# Nanobody mutations at the interface with a PrcB C-terminal domain-containing protein

The target was a PrcB C-terminal domain-containing protein from *Tamilnaduibacter salinus*.

Target sequence: MIRIRWFAGLLASAALTGCAAIGSSGPVVTASLSSSHCGFTAEGLTLVSSESDWQQLQQDRVGALPPWPARDDRSMLVISMGERPTGGYSIEMRDARIRDELLVIDVLVERPGDGMVSQALTTPCAILNVPSEGWDEVVVKDKTDNLFYQKL

Starting nanobody, numbered sequentially along the chain: EVQLVESGGGLVQAGDSLRLSCTASGRTSSIYAMAWFRQAPGKEREFVSVINPRLDRTDYADSVRGRFSISADSAKNTVYLQMNSLKPEDTAVYYCAVSENSGWFNVRDESYYSHWGQGTQVTVSS

Computed backbone of the complex, before any changes:
Amino acid sequence: MIRIRWFAGLLASAALTGCAAIGSSGPVVTASLSSSHCGFTAEGLTLVSSESDWQQLQQDRVGALPPWPARDDRSMLVISMGERPTGGYSIEMRDARIRDELLVIDVLVERPGDGMVSQALTTPCAILNVPSEGWDEVVVKDKTDNLFYQKL
Amino acid sequence: EVQLVESGGGLVQAGDSLRLSCTASGRTSSIYAMAWFRQAPGKEREFVSVINPRLDRTDYADSVRGRFSISADSAKNTVYLQMNSLKPEDTAVYYCAVSENSGWFNVRDESYYSHWGQGTQVTVSS
């Protein structure tokens, strides 16, 4: 995976000037997809730092991936629950922030209850549009439950 | 590659305690979860306990919850299983396993673990 070097000086300026609207800049992390059929059968976190690697992932898959970010300072983070034996599982971003180079992602995870669910295999994931620079660790949590941690 | 060495097994009487150790060596920087499984004679290998220090999480099979305690010393790349109030049905070969996977959803599955130790025998006589 080729990492695009985030220009820290430009990013600081772009974060301040690129969001020229008075009052606030847009979110640091945005959700690009939450689906039960992403086609990632392995559990884990995958950081994709180039459009070419993203396009190769799309070609290797049946399900449609979201388009690569238009901005050149973004990457895609795939959060995969892996293959699940049934429907009723989902993972969806609620919030995210960066503190001291740690990317903290709050998610909502749903699991099958006592009700009827599909008895087909599923591949739930969330795909997030994240900054290419400014962090080198990530934790994904649902309330107080830490679900993934990785130093990238 | 990662190598795992278990120790601490032995023959004890029902009600006794034992402490198992497992030390990882080699490429250990990518290890996130360390677990214990066991296989009794004539049975399938089963999950016993797991710890992921980075997630600050532990889990236990129902049959050992409250009696066994898992802990880790990350500086020594070592995981421990403290086994208290041992019963004859705890007799098994105990295996250490590690995973390079960062998640928590499949920690009870054998396929989650990439490297396994040779096992250490625990025998509990009545």

All structures and binding outcomes described here were predicted by computation, and none was measured.

## The edge of CDR3 and the CDR2 loop

The first variant carried Tyr112Phe in CDR3 of the starting nanobody, where the tyrosine only grazed target Glu43. The mutation was strongly disfavored by the calculation, and the starting design remained the current lead. The variant could not be placed reliably on the target. So faint a contact did not explain the result, although the lost hydroxyl may have helped to hold CDR3 in shape.

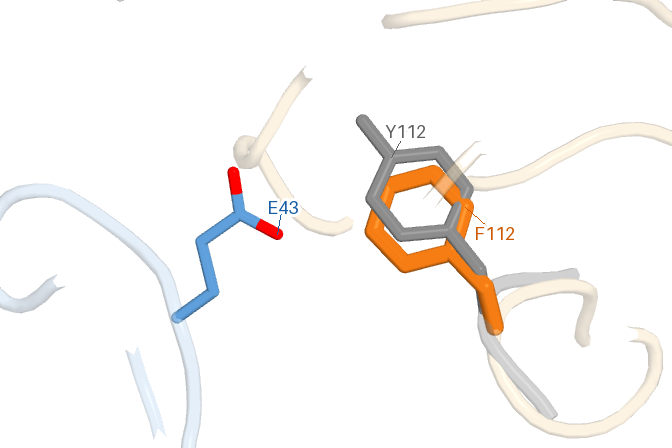
Tyr112Phe is overlaid on the lead's pose beside target Glu43, with the old side chain in gray, the new one in orange and target residues in blue. Only one of the repeated predictions is pictured each time, with dashes for its possible hydrogen bonds; the description keeps to bonds found in a majority of the models.

Arg54Ile changed a CDR2 residue that lay against target Tyr149. Predicted affinity was lower, and the mutation was dropped. Isoleucine still touched Tyr149, but binder Asn101 no longer packed against target Glu43. A short, branched side chain may have covered the tyrosine ring less well than arginine, with its long reach and flat end.

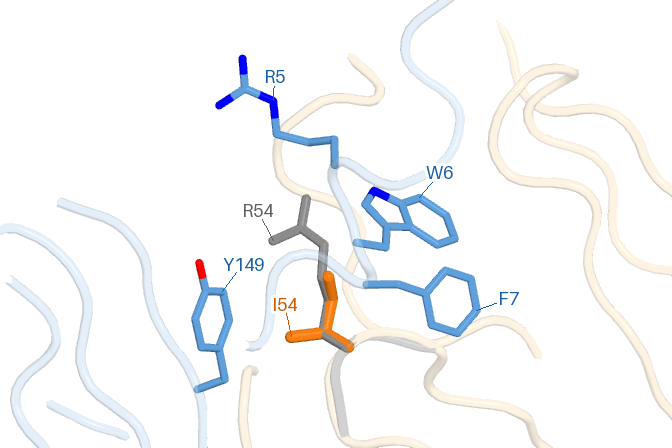
Arg54Ile is shown near target Tyr149, Arg5, Trp6 and Phe7, with the old binder overlaid on the new pose.

Leu55Asp altered the neighboring CDR2 position. The leucine rested on the target strand formed by Asn146, Leu147, Phe148 and Tyr149, and its backbone hydrogen-bonded to Asn146. This mutation was expected to hurt binding severely and was not kept. No dependable complex emerged, probably because a carboxylate is costly to shield from water and cannot replace leucine's nonpolar packing.

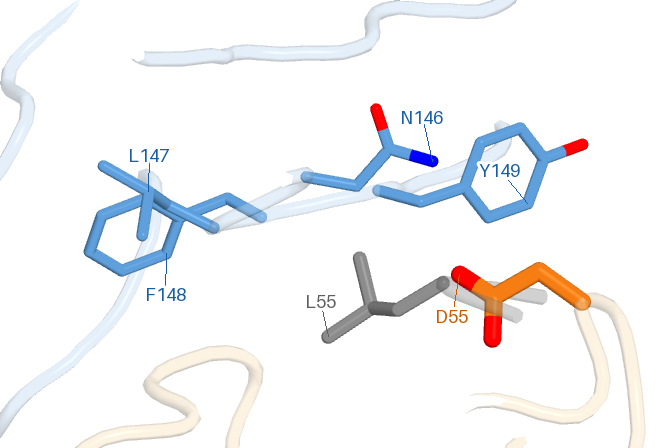
Leu55Asp is overlaid on the lead's pose beside target Asn146, Leu147, Phe148 and Tyr149.

## Contacts around target Glu43 and Asn146

In CDR3, Gly103Asn added a side chain where the glycine had lightly brushed target Glu43, Leu147 and Phe148. Predicted affinity fell sharply, so the lead was unchanged. The variant's position on the target was uncertain. Glycine fits tight spaces and adopts backbone angles that strain other residues, and either property could have mattered here.

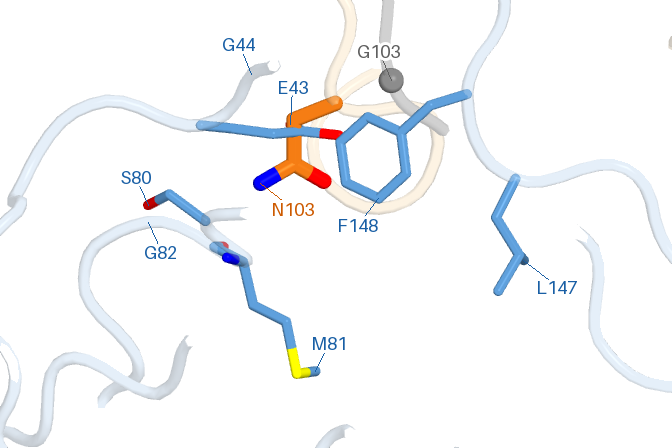
Gly103Asn is overlaid on the lead's pose among target residues including Glu43, Gly44, Met81, Leu147 and Phe148.

Phe105His replaced a CDR3 residue that nestled among target Glu43, Met81, Val109, Leu147 and Phe148, while its backbone hydrogen-bonded to Glu43. The calculation heavily disfavored the variant, which was set aside. It yielded no trustworthy binding arrangement. Histidine kept an aromatic ring, but a smaller and more polar one that presumably suited this largely hydrophobic pocket poorly.

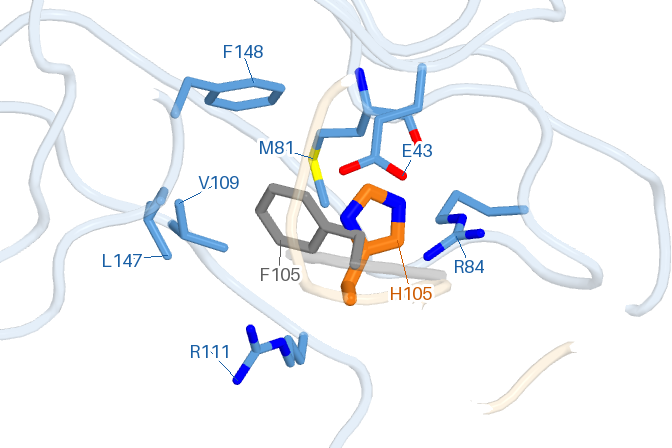
Phe105His is overlaid on the lead's pose near target Glu43, Met81, Val109, Leu147 and Phe148.

Arg57Ala shortened a CDR2 side chain that lay against target Asp145 and hydrogen-bonded to the backbone of target Asn146. Predicted affinity was much lower, and the lead kept its arginine. Alanine made no persistent contact with the target, and binder Asn101 lost its packing against target Glu43. The likely cost was the missing hydrogen bond, together with the removal of a positive charge beside the acidic Asp145.

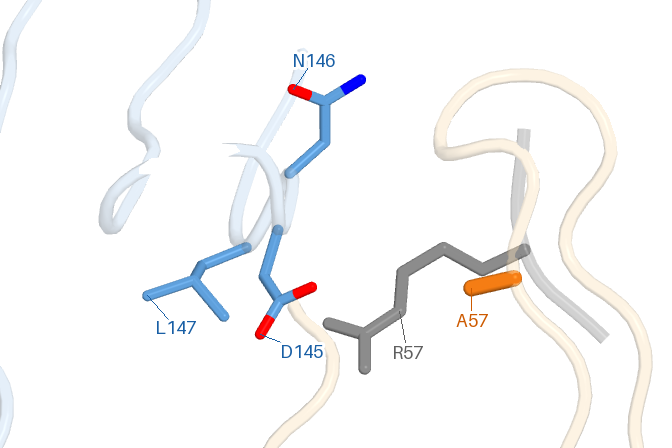
Arg57Ala is shown with target Asp145, Asn146 and Leu147.

Phe105Thr put a small polar residue in place of the ring that packed among target Glu43, Met81, Val109, Leu147 and Phe148. It was expected to hurt binding greatly and was discarded. The modelled complex was too uncertain for new contacts to be assigned. Threonine probably left much of the pocket empty and, like histidine, brought polarity into nonpolar surroundings.

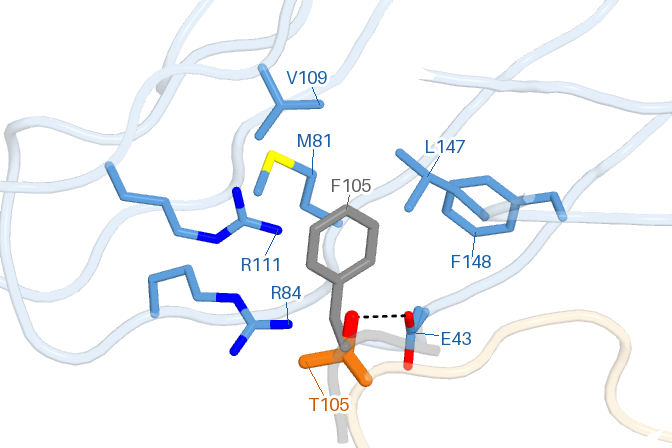
Phe105Thr is shown near target Glu43, Met81, Val109, Leu147 and Phe148.

Leu55Gly removed the side chain that covered the target strand from Asn146 to Tyr149. The calculation strongly disfavored this variant, and it did not replace the lead. No well-defined placement was found. Glycine could in principle still form the backbone hydrogen bond to target Asn146, which suggested that the leucine's packing, or its steadying effect on the loop, was needed as well.

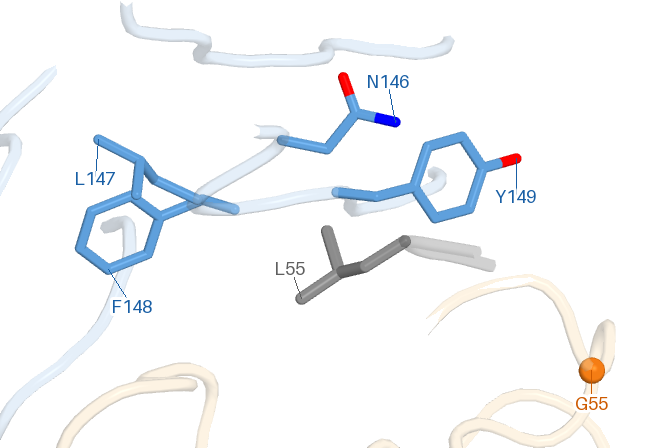
Leu55Gly is overlaid on the lead's pose next to target Asn146, Leu147, Phe148 and Tyr149.

Leu55Arg introduced a long, positively charged side chain where leucine met the same stretch of the target, Asn146 to Tyr149. Predicted affinity dropped steeply, and leucine was retained. The way this variant met the target could not be established. Taken with the aspartate and glycine results, this pointed to a site that preferred a nonpolar side chain of moderate size to either charge or to an empty space.

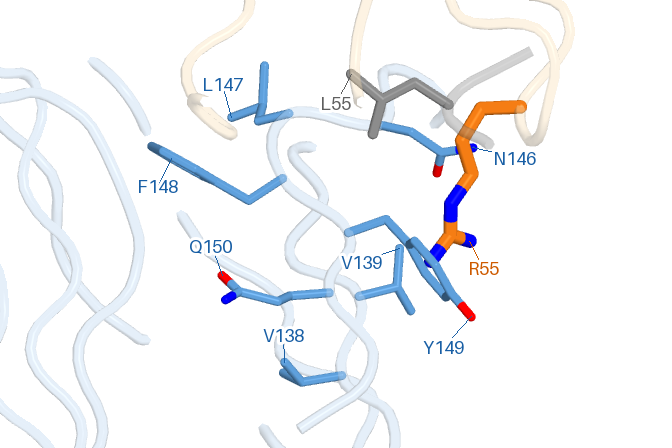
Leu55Arg is overlaid on the lead's pose near target Val138, Val139 and Asn146 through Gln150.

## Positions along the target strand around Tyr149

Arg54Trp exchanged the CDR2 arginine lying on target Tyr149 for a large aromatic residue. Predicted affinity was essentially unchanged, and the starting design stayed in the lead. Tryptophan kept the Tyr149 contact and also reached target Lys151, without a net benefit. Because tryptophan was tolerated and isoleucine was not, reach and a flat surface appeared to matter more here than positive charge.

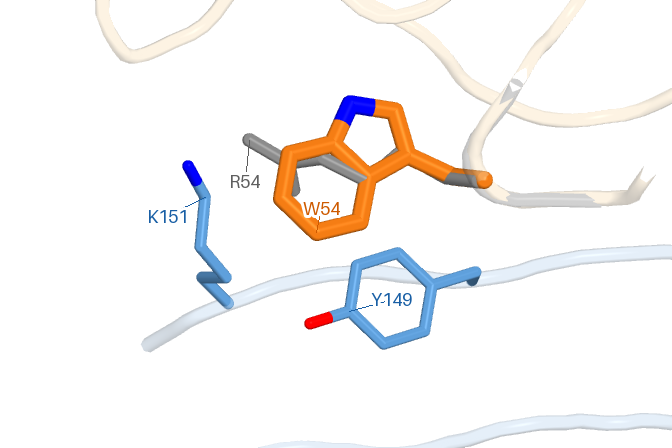
Arg54Trp is shown with target Tyr149 and Lys151.

Gly103Ile placed a branched hydrophobic residue at the CDR3 position that skimmed target Glu43, Leu147 and Phe148. The calculation weighed heavily against it, and it was not carried forward. No credible bound arrangement was obtained. Since polar asparagine and nonpolar isoleucine fared alike, the constraint was more likely one of space or backbone geometry than of polarity.

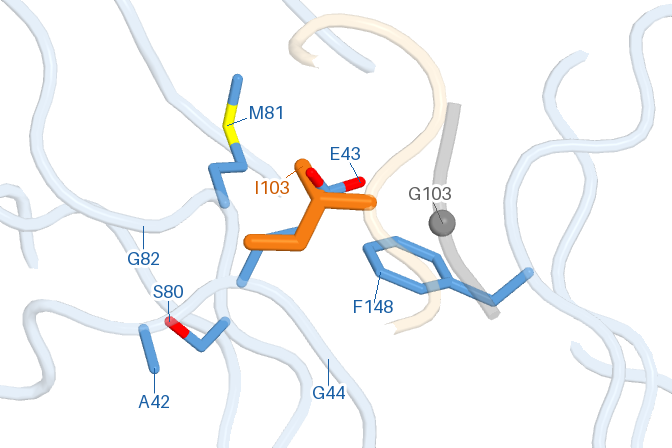
Gly103Ile is overlaid on the lead's pose among target residues including Glu43, Gly44, Met81 and Phe148.

Tyr32Asn changed a CDR1 residue whose ring lay against target Tyr149 and Gln150. Predicted affinity was higher, and this variant became the current lead.

Asparagine made only marginal contact with those two residues, but the CDR3 contacts shifted. Binder Ser102 gained packing against target Leu45 and a hydrogen bond to its backbone, and binder Trp104 now packed against target Leu147. Binder Asn101 lost its packing against target Glu43, as it had in two disfavored variants, so that contact did not track the outcome. One interpretation was that removing the bulky ring let CDR3 settle more closely onto the target, outweighing the contacts given up in CDR1.

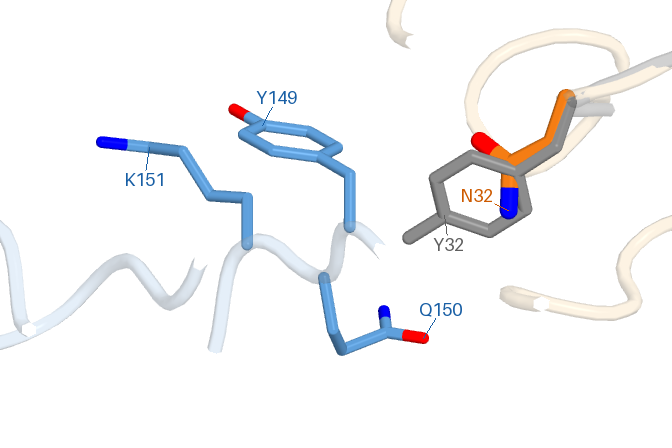
Tyr32Asn is shown with target Tyr149, Gln150 and Lys151.

Ser102Pro was made in CDR3 of the Tyr32Asn lead. The serine touched target Leu45, hydrogen-bonded to its backbone and shared a backbone-to-backbone hydrogen bond with target Tyr149. The calculation favored the mutation, and Tyr32Asn/Ser102Pro became the current lead.

Proline gave up the hydrogen bond to Leu45 but kept both the packing against it and the backbone bond to Tyr149. Its nonpolar ring plausibly suited the leucine. It may also have stiffened CDR3 in the bound shape, reducing the cost of ordering the loop.

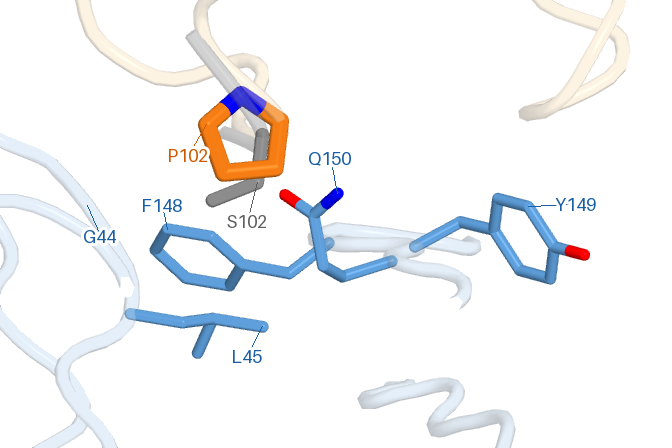
Ser102Pro is shown with target Gly44, Leu45, Phe148, Tyr149 and Gln150.

## The hydrophobic pocket and the flank of CDR3

Phe105Tyr, made in the Tyr32Asn/Ser102Pro lead, added a hydroxyl to the ring seated among target Glu43, Met81, Val109, Leu147 and Phe148. Predicted affinity was far lower, and phenylalanine was kept. The variant had no reliable placement on the target. The pocket may have lacked room or a hydrogen-bonding partner for the hydroxyl, consistent with histidine and threonine also having brought polar groups to this site.

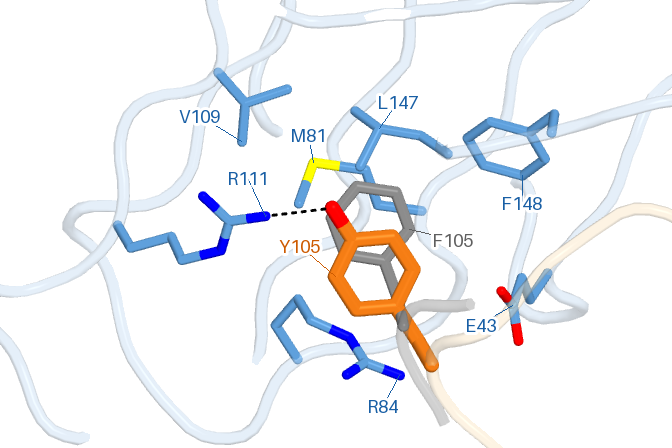
Phe105Tyr is shown near target Glu43, Met81, Val109, Leu147 and Phe148.

Glu100Arg reversed the charge of a CDR3 residue that had no lasting contact with the target. It was expected neither to help nor to hurt appreciably, and it was not adopted. Arginine likewise formed no stable contact, so this side chain probably lay outside the working interface.

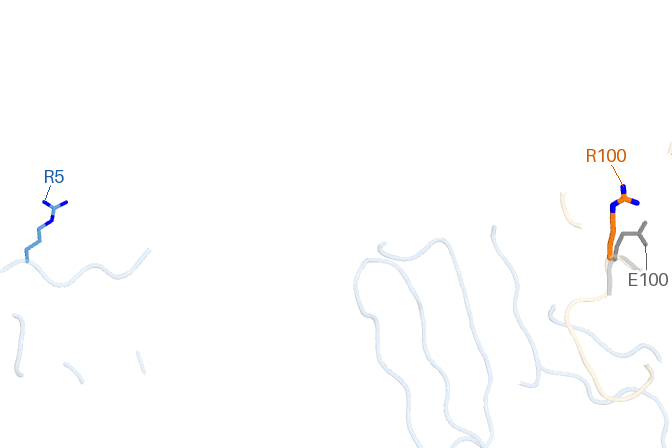
Glu100Arg is shown with target Arg5.

## The best design and the target's preferences

The best design was Tyr32Asn/Ser102Pro. Its predicted affinity was much higher than that of the starting nanobody, and its interface was modelled with confidence.

Final sequence: EVQLVESGGGLVQAGDSLRLSCTASGRTSSINAMAWFRQAPGKEREFVSVINPRLDRTDYADSVRGRFSISADSAKNTVYLQMNSLKPEDTAVYYCAVSENPGWFNVRDESYYSHWGQGTQVTVSS

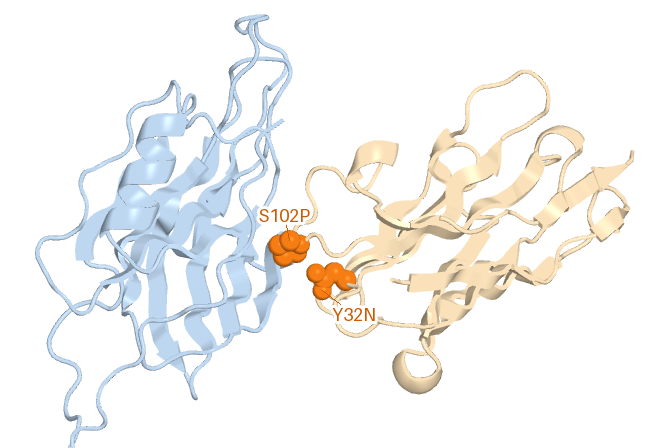
The final complex is shown with the target in pale blue, the binder in pale orange and the side chains that differ from the start as orange spheres.

The predictions favored a binder that gripped the target strand from Asp145 to Tyr149 with both CDR2 and CDR3. In CDR2, they favored nonpolar Leu55 across the strand, Arg57 beside target Asp145 and Asn146, and a long or flat side chain at position 54, arginine or tryptophan, against target Tyr149.

In CDR3, they favored Phe105 in the pocket lined by target Met81, Val109, Leu147 and Phe148, no side chain at position 103, and proline at position 102 against target Leu45. Binder Pro102 and Trp104 made backbone hydrogen bonds to target Tyr149 and Leu147, respectively. Target Glu43 was a polar hub for binder Asn101 and the backbone of residues 104 to 106, while binder Asn106 also bonded to target Arg84. Positions 101, 104 and 106 were not mutated, so their side-chain preferences remained untested.

The calculations disfavored polar groups at binder position 105, charge or glycine at 55, added bulk at 103, shorter side chains at 54 and 57, and loss of the Tyr112 hydroxyl. Position 100 tolerated either charge. At position 32 they favored asparagine over the larger tyrosine, apparently because less contact from CDR1 allowed a closer fit by CDR3.